User: A histidine sits on a strand of my target, an FHA domain-containing protein from an Acidobacteriota bacterium, and both helices of a 63-residue minibinder are modelled against it. What does the interface look like?

Target: MIIECTNCHARYQYDEDRFERKPSKKIKCAKCATIFEIHNPAFAAAKESEPKSGDSTFHKRDQAKKAQATAEANPALEEKSTGKVAGPQMPQGKRLSLAVINGPDAGSVYRIEKPRVTIGRTGADLALSDSEVSRNHAAVEIRDMTYVVEDLKSTNGTLIEGEKISGQTEIQNHSEFTIGGTTLMLIVTEDV

Starting binder: QNERDRRIFYRLLRMFLRMIEKNRRKAKDKGKEGRLSEKFIENMIIIMMEILRILERMIRESQ

Backbone model:
């Protein structure tokens, strides 16, 4: 479904399965950080028109969750306790790539198809031949509509504009970061 | 603004040329006519389209 931020009117694709059968959820806009509520369309008017009339010995509201006092009764409570906004996984209609613009692997392109991609010399999602790159050097994460890069305690650090980053740092389309002798650029294109 | 776009343009163009040279060298070293893989073609298209988008923006903003 398409949702719209109440503050900046940015539009997003939201997967209705993320409601998890709840009537509504609060989400954080990736553009303006405004938290706004979205309503599950399957629950628009369903609450007041229950098919079962009244006498619900099902105990669904009666906390007849037989497991509360015993074992995993908390799972239902845990589902509710998150209360915080769950953001989208990957941007809709966009293709995300990491382009190697300098270094031994210059000319390589890696398509980002999952929310977290590791970069390093060995065993990483994006493997580089550069001997100055640590085995687990950096990671790129997709968070709602934002992208961040993080240094994974590398030997040589992760640099943006010549300065080492110390935590998760936001990047945008065409942002560059350098690890070892390798420079990568984030490329965000529209799916044609 | 315009200077940032120019820098990005040149860096992407340089990378694009390196993509081509690496593919050409690989085909020549194997002694076979180079067959472009679909993945290589997809990557070329991505980089070229981005170069063109930046160029278009630079032209538009210079008016």
């Amino acid at each position: 479904m398409i949702i719209e931020c109440t503050n900046c009117h940015a539009r997003y694709q939201y997967d209705e399965d993320r409601f998890e059968r709840k009537p509504s959820k609060k989400i954080k806009c990736a553009k303006c950080a405004t938290i706004f509520e979205i309503h599950n369309p399957a629950f628009a008017a369903a609450k007041e028109s229950e098919p079962k009339s009244g006498d619900s010995t099902f105990h669904k509201r009666d906390q007849a969750k037989k497991a509360q006092a015993t074992a995993e009764a908390n799972p239902a409570l845990e589902e509710k306790s998150t209360g915080k906004v769950a953001g989208p996984q990957m941007p809709q209609g966009k293709r995300l790539s990491l382009a190697v613009i300098n270094g031994p692997d210059a000319g390589s392109v890696y398509r980002i198809e999952k929310p977290r991609v590791t970069i390093g010399r060995t065993g990483a999602d994006l493997a580089l031949s550069d001997s100055e790159v640590s085995r687990n050097h950096a990671a790129v994460e997709i968070r709602d509509m934002t992208y961040v890069v993080e240094d994974l305690k590398s030997t040589n650090g992760t640099l943006i504009e010549g300065e080492k980053i110390s935590g998760q740092t936001e990047i945008q389309n065409h942002s560059e970061f350098t690890i070892g002798g390798t420079t990568l650029m984030l490329i965000v294109t529209e799916d044609v | 603004q315009n200077e940032r776009d120019r820098r990005i343009f040149y860096r992407l163009l340089r990378m694009f040329l390196r993509m081509i040279e690496k593919n050409r060298r690989k085909a020549k070293d194997k002694g076979k006519e180079g067959r472009l893989s679909e993945k290589f073609i997809e990557n070329m298209i991505i980089i070229m389209m981005e170069i063109l988008r930046i160029l278009e923006r630079m032209i538009r903003e210079s008016q």

Advisor: Every structure and binding outcome here is computed, not measured. That histidine is target H174. On binder helix 1, I8 rests against H174 and M185, L12 against M185, and R11 forms a salt bridge with E176. Binder M15, R18, M19 and K22 follow the target's strands and loop from A99 to V109. Helix 2 meets target R95, V109, N173, H174, I187 and V188. This design is our first baseline, and only a variant that improves on the baseline replaces it.

User: Binder E50 hydrogen-bonds to target N173 and H174 and lies against I187. Would binding be better or worse after E50→Y?

Advisor: Far worse, the prediction says. No reliable bound arrangement emerges, so there are no new contacts to read. A bulky ring probably cannot fit where glutamate makes its hydrogen bonds.

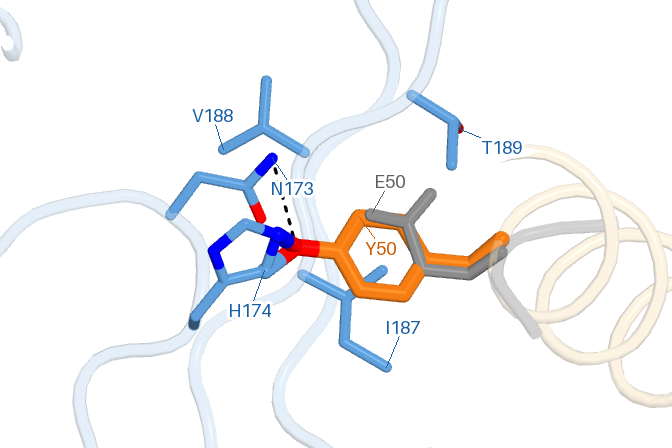
E50→Y near target N173, H174 and I187, with the old side chain gray, the new one orange and target residues blue. Only one of the repeated predictions is pictured each time, with dashes for its possible hydrogen bonds; only those that persist from model to model count as bonds in the text.

User: Does M49→Y + E50→Q compromise recognition of the target? Binder M49 has no regular partner, while E50 has those bonds to N173 and H174.

Advisor: No, predicted recognition is about the same, so the baseline stays. Q50 keeps both bonds and adds others to target T189 and the V188 backbone, while Y49 grazes T189. Binder R18 loses target N102, and binder I47 loses V109. Position 50 seems to need hydrogen bonding more than charge.

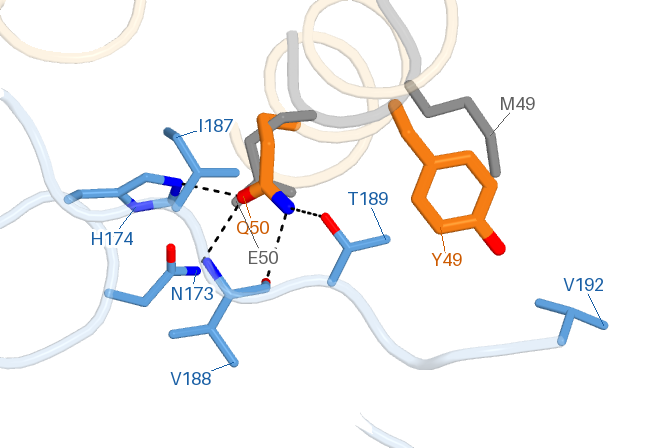
M49→Y + E50→Q beside target N173, H174, V188 and T189.

User: Binder I46 leans on target R95, and I54 on H174. Is I46→K + I54→V likely to gain or lose affinity?

Advisor: It is predicted to lose a great deal, and the binder cannot be placed with confidence. Lysine may be repelled by R95, or valine may be too short to cover H174, but the pair does not separate these explanations.

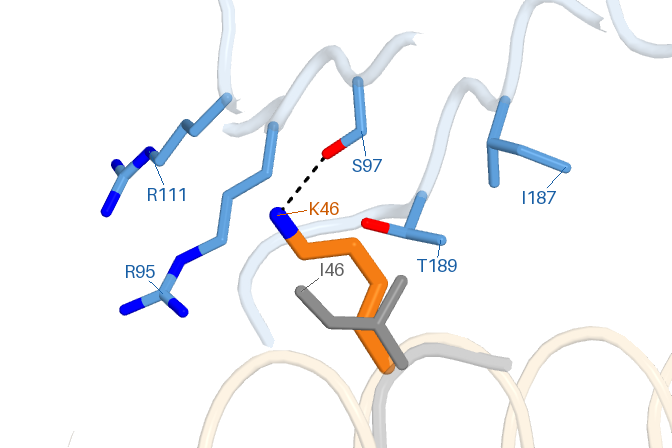
I46→K with target R95, S97, R111 and T189.

User: Would the binder do better or worse with I46→M alone, at that same contact with target R95?

Advisor: Better, as modelled. M46 keeps R95 and also reaches target T189, suggesting that a longer, flexible, uncharged chain spans the two well. Binder N43 gains a hydrogen bond to R95, though the binder-to-target contacts M15–V100, R18–N102 and E50–N173 drop out. This variant becomes the baseline.

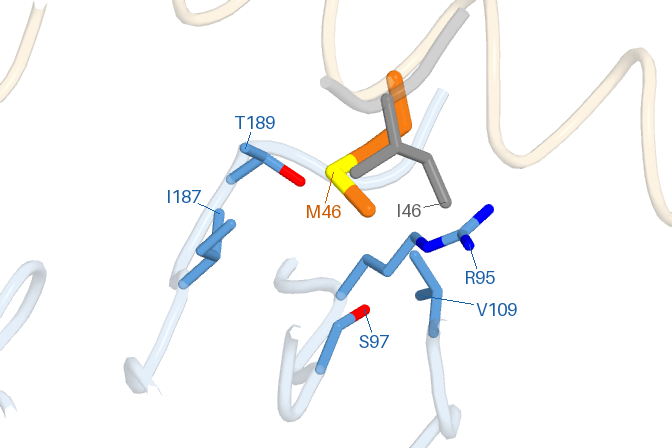
I46→M with target R95, S97 and T189.

User: Binder S62, at the end of helix 2, has no lasting contact with the target. Does S62→A compromise recognition?

Advisor: No, recognition is expected to be unaffected. Alanine finds no partner either, presumably because this end lies away from the site. The baseline keeps S62.

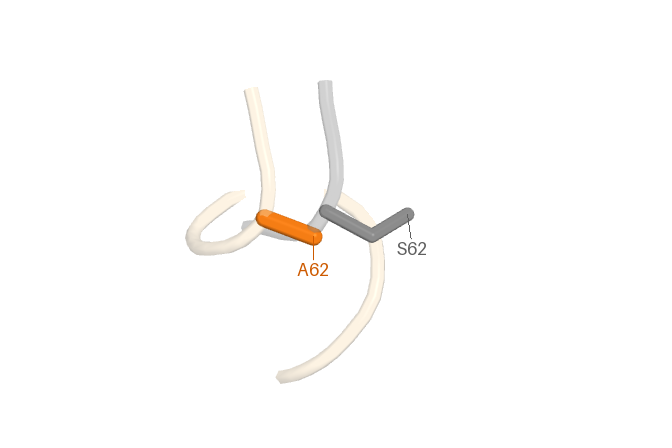
S62→A, with no target residue near enough to draw.

User: Assess whether K26→E is likely to gain or lose affinity. This helix 1 lysine does not engage the target.

Advisor: Likely neither; predicted affinity holds, and K26 stays. E26 is also unengaged. Binder I47 loses target V109, and binder K22 loses a hydrogen bond it now makes to S108, so neither contact appears essential.

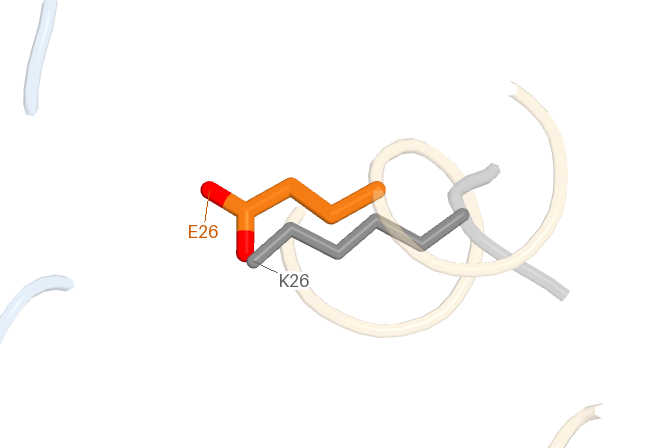
K26→E, with no target residue in range.

User: Binder K39, on helix 2, also lacks a stable partner. Is binding better or worse after K39→R?

Advisor: Neither, it is predicted to be similar. Arginine keeps the charge and likewise stays off the target, so the baseline is unchanged.

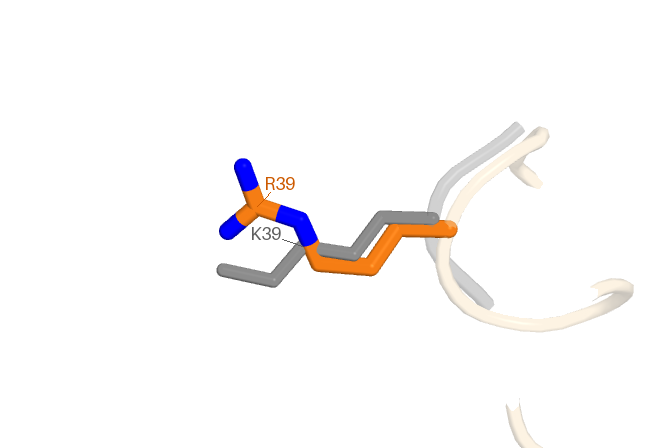
K39→R, with no target residue close by.

User: Binder I8 sits against target H174. Does I8→M compromise recognition?

Advisor: Yes, modelled recognition suffers, and I8 stays. M8 still touches H174, so the contacts do not explain the loss. Possibly a compact, branched side chain sits more firmly against the ring than a flexible one.

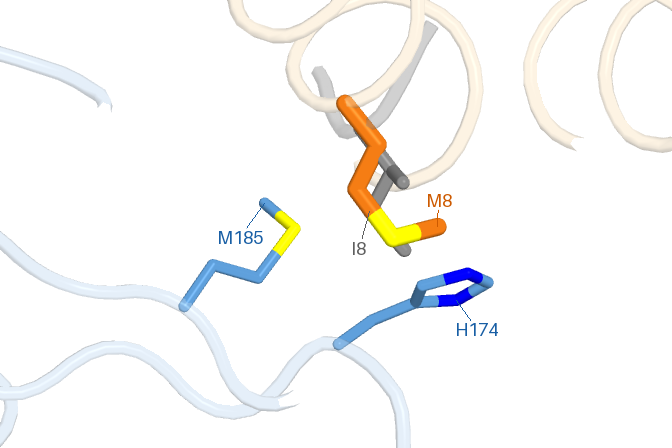
I8→M beside target H174 and M185.

User: Binder R7 has no settled contact, while K22 hydrogen-bonds to target S108 and the D105 backbone. Should R7→Y + K22→Q gain or lose affinity?

Advisor: Probably neither; computed affinity holds, and the pair is not carried forward. Y7 lies against target E176 and hydrogen-bonds to it, while Q22 bonds to S108 and the A106 backbone. Binder M19 replaces I47 on target V109, and E50 regains N173. Glutamine seems a workable substitute at the loop, although Y7 could be masking a cost.

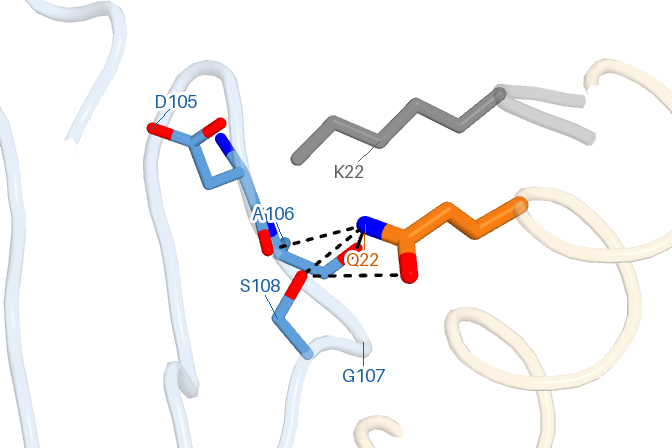
K22→Q with target D105, A106, G107 and S108.

User: Binder R11 rests on target I101 and makes the salt bridge with E176. Would binding be better or worse after R11→M?

Advisor: Worse, by the prediction. M11 retains I101 but gives up E176. Elsewhere, binder M15 gains target V100 and I47 loses V109. The likely cost is the charge pair, which methionine cannot supply, and R11 remains.

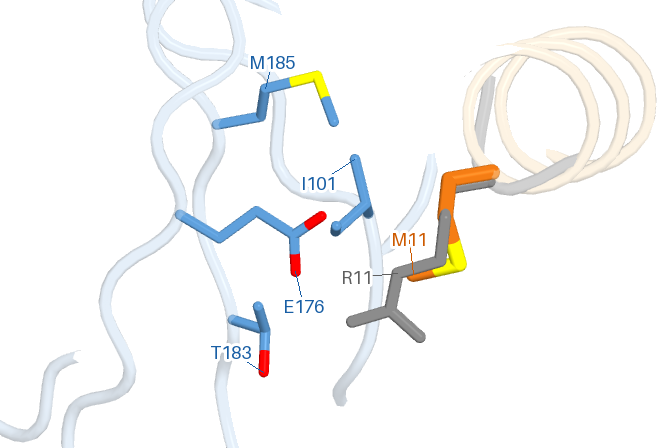
R11→M near target I101, E176 and M185.

User: Does R7→V compromise recognition, given that binder R7 holds nothing on the target consistently?

Advisor: No, predicted recognition is unaffected. Valine makes no lasting contact either, which suggests a tolerant position at the rim of the site. The baseline keeps R7.

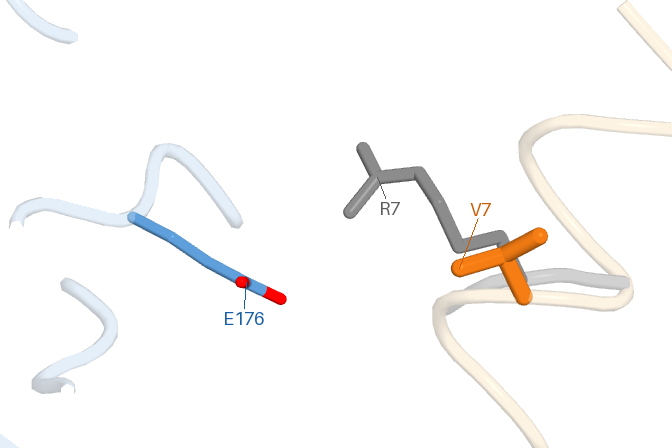
R7→V with target E176.

User: Assess K22→E for a gain or loss of affinity. It replaces the binder lysine bonded to target S108 and the D105 backbone.

Advisor: A loss is predicted, so the change is dropped. E22 has no stable hold on the target, and new packing of binder R11 on M185 and M15 on V100 does not compensate. A carboxylate cannot donate a hydrogen bond to a backbone carbonyl as lysine and glutamine can, and D105 probably repels it.

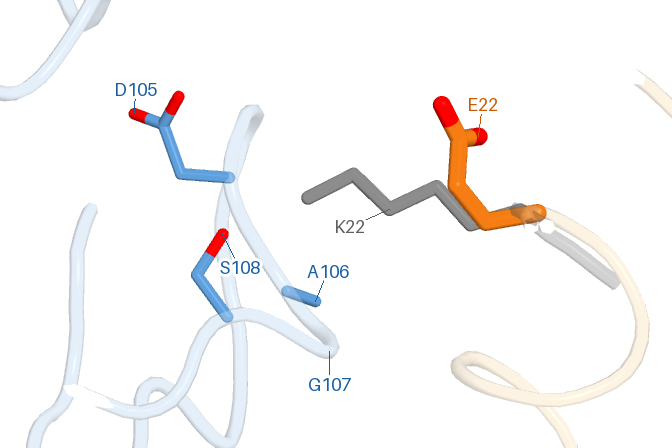
K22→E facing target D105, A106, G107 and S108.

User: Binder M15 covers target A99, I101 and G107. Would the binder bind better or worse after M15→L?

Advisor: Better, in the model, and L15 joins the baseline. Leucine touches just A99 and I101. Binder M19 picks up target V109 and K22 picks up G107, while the binder-to-target contacts L12–M185 and I47–V109 and the K22–S108 hydrogen bond fade. The gain may come from fit, since leucine is less flexible and could settle on this nonpolar patch at a smaller cost in lost motion.

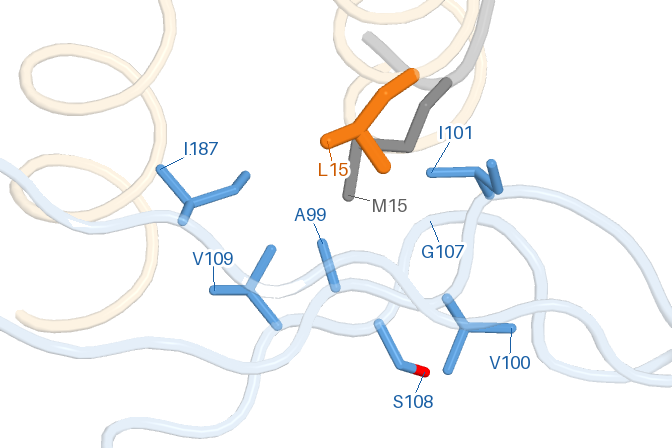
M15→L over target A99, I101 and G107.

User: On this baseline, binder K39 still has no target partner. Does K39→R compromise recognition here?

Advisor: No, computed recognition is much the same. R39 again forms nothing durable, and lysine stays.

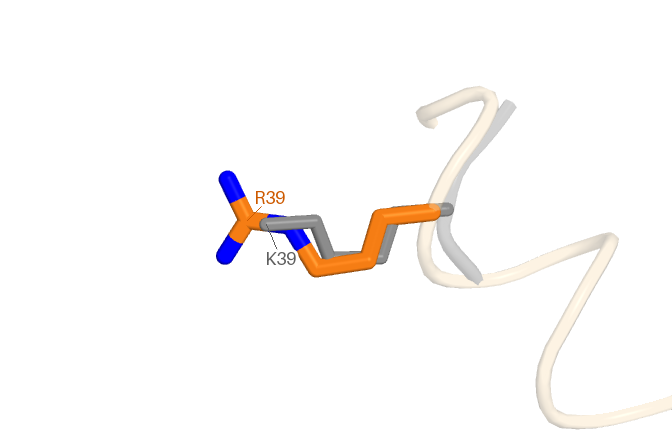
K39→R, with no target residue within drawing distance.

User: Binder K22 now lies against target G107 and S108, and R35, in the binder's loop, has no regular contact. Is K22→R + R35→Y likely to gain or lose affinity?

Advisor: It is predicted to gain, and both changes enter the baseline. R22 keeps G107 and S108 and adds a salt bridge with target D105, while Y35 stays unengaged. Arginine's long reach and broad charged tip offer a plausible explanation, but neither change appears alone, so the credit belongs to the pair.

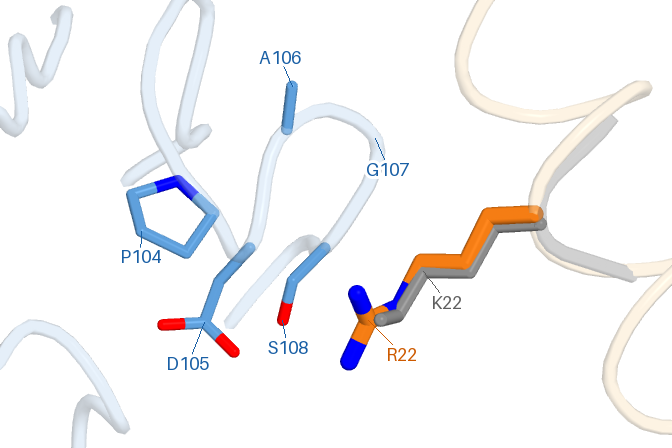
K22→R with target D105, G107 and S108.

User: Binder L12 only brushes target H174, M185 and I187. Better or worse binding after L12→K?

Advisor: Far worse, according to the prediction, so L12 stays. K12 hydrogen-bonds to H174, but the binder shifts and its E50 loses the bonds to N173 and H174. A charge in this largely nonpolar spot probably disrupts the neighbouring polar network. Even a lightly touching residue can occupy a sensitive position.

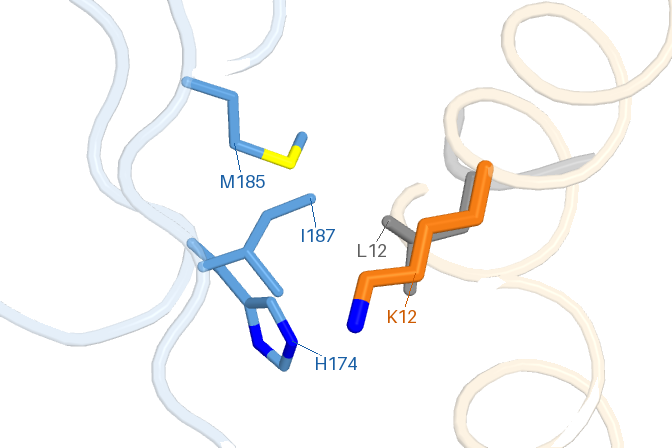
L12→K among target H174, M185 and I187.

User: Binder I8 contacts target H174, while R18 rests on A106 and hydrogen-bonds to N102 and the I101 backbone. Does I8→V + R18→M compromise recognition?

Advisor: No, recognition is predicted to hold, and the baseline stands. The binder repositions, with V8 still on H174, M18 against I101 and A106, and R11 gaining target M185. Nonpolar packing may make up for the lost hydrogen bonds, though the two changes could also offset each other.

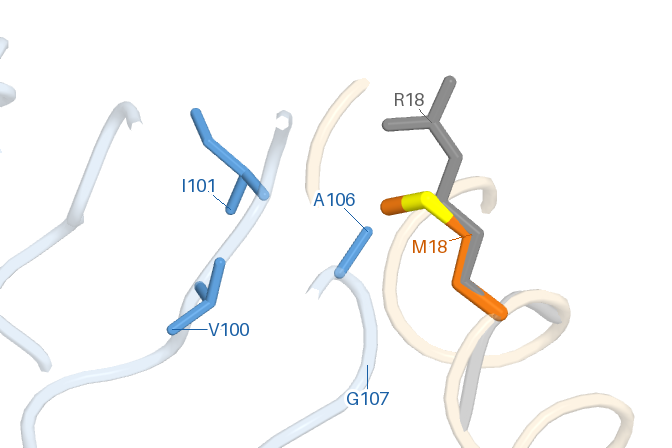
R18→M near target I101 and A106, with the old binder superimposed on the new pose.

User: With R22 and Y35 in place, binder K39 remains free of the target. Would K39→R gain or lose affinity?

Advisor: Likely neither; expected affinity holds. Arginine still finds no firm partner and is not adopted.

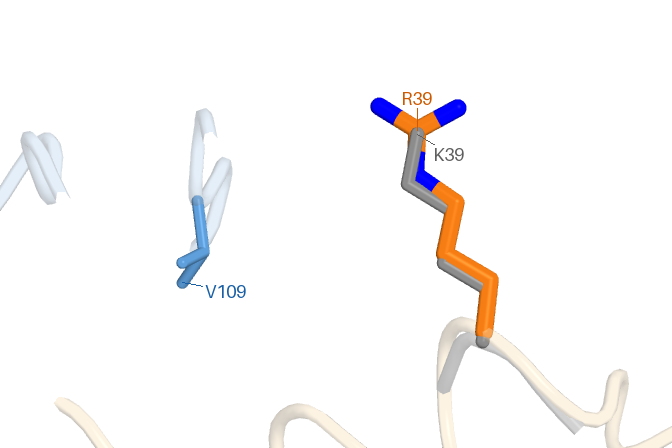
K39→R with target V109.

User: Which design comes out best, and what does this target want from a binder?

Advisor: The best carries M15→L + K22→R + R35→Y + I46→M. Its predicted binding is far better than the starting design's, and its interface is modelled with confidence.

Final binder: QNERDRRIFYRLLRLFLRMIERNRRKAKDKGKEGYLSEKFIENMIMIMMEILRILERMIRESQ

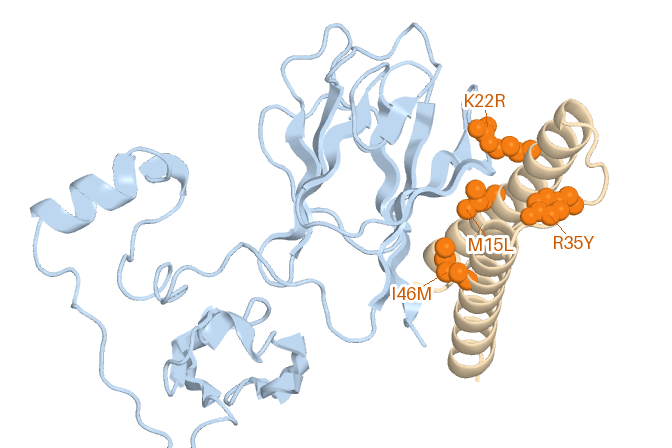
The final complex, with the target pale blue, the binder pale orange and side chains that differ from the start as orange spheres.

On binder helix 1, the predictions favor a nonpolar centre flanked by positive charges: leucine at 15 on target A99 and I101, with arginines at 11 and 22 pairing with E176 and D105. The support for R22 comes only together with Y35. On helix 2, they favor methionine at 46 across target R95 and T189, and a hydrogen-bonding glutamate, or perhaps glutamine, at 50 for N173 and H174.

Around that histidine, they favor branched nonpolar residues at binder positions 8 and 12, and possibly 54. Binder R18, M19 and N43 complete the interface, although 18 may accept methinejust as well, and the other two are never varied. Changes at 7, 26, 39 and 62 make little predicted difference.

The predictions argue against tyrosine at 50, lysine at 12, glutamate at 22, methionine at 8 or 11, and lysine at 46 combined with valine at 54.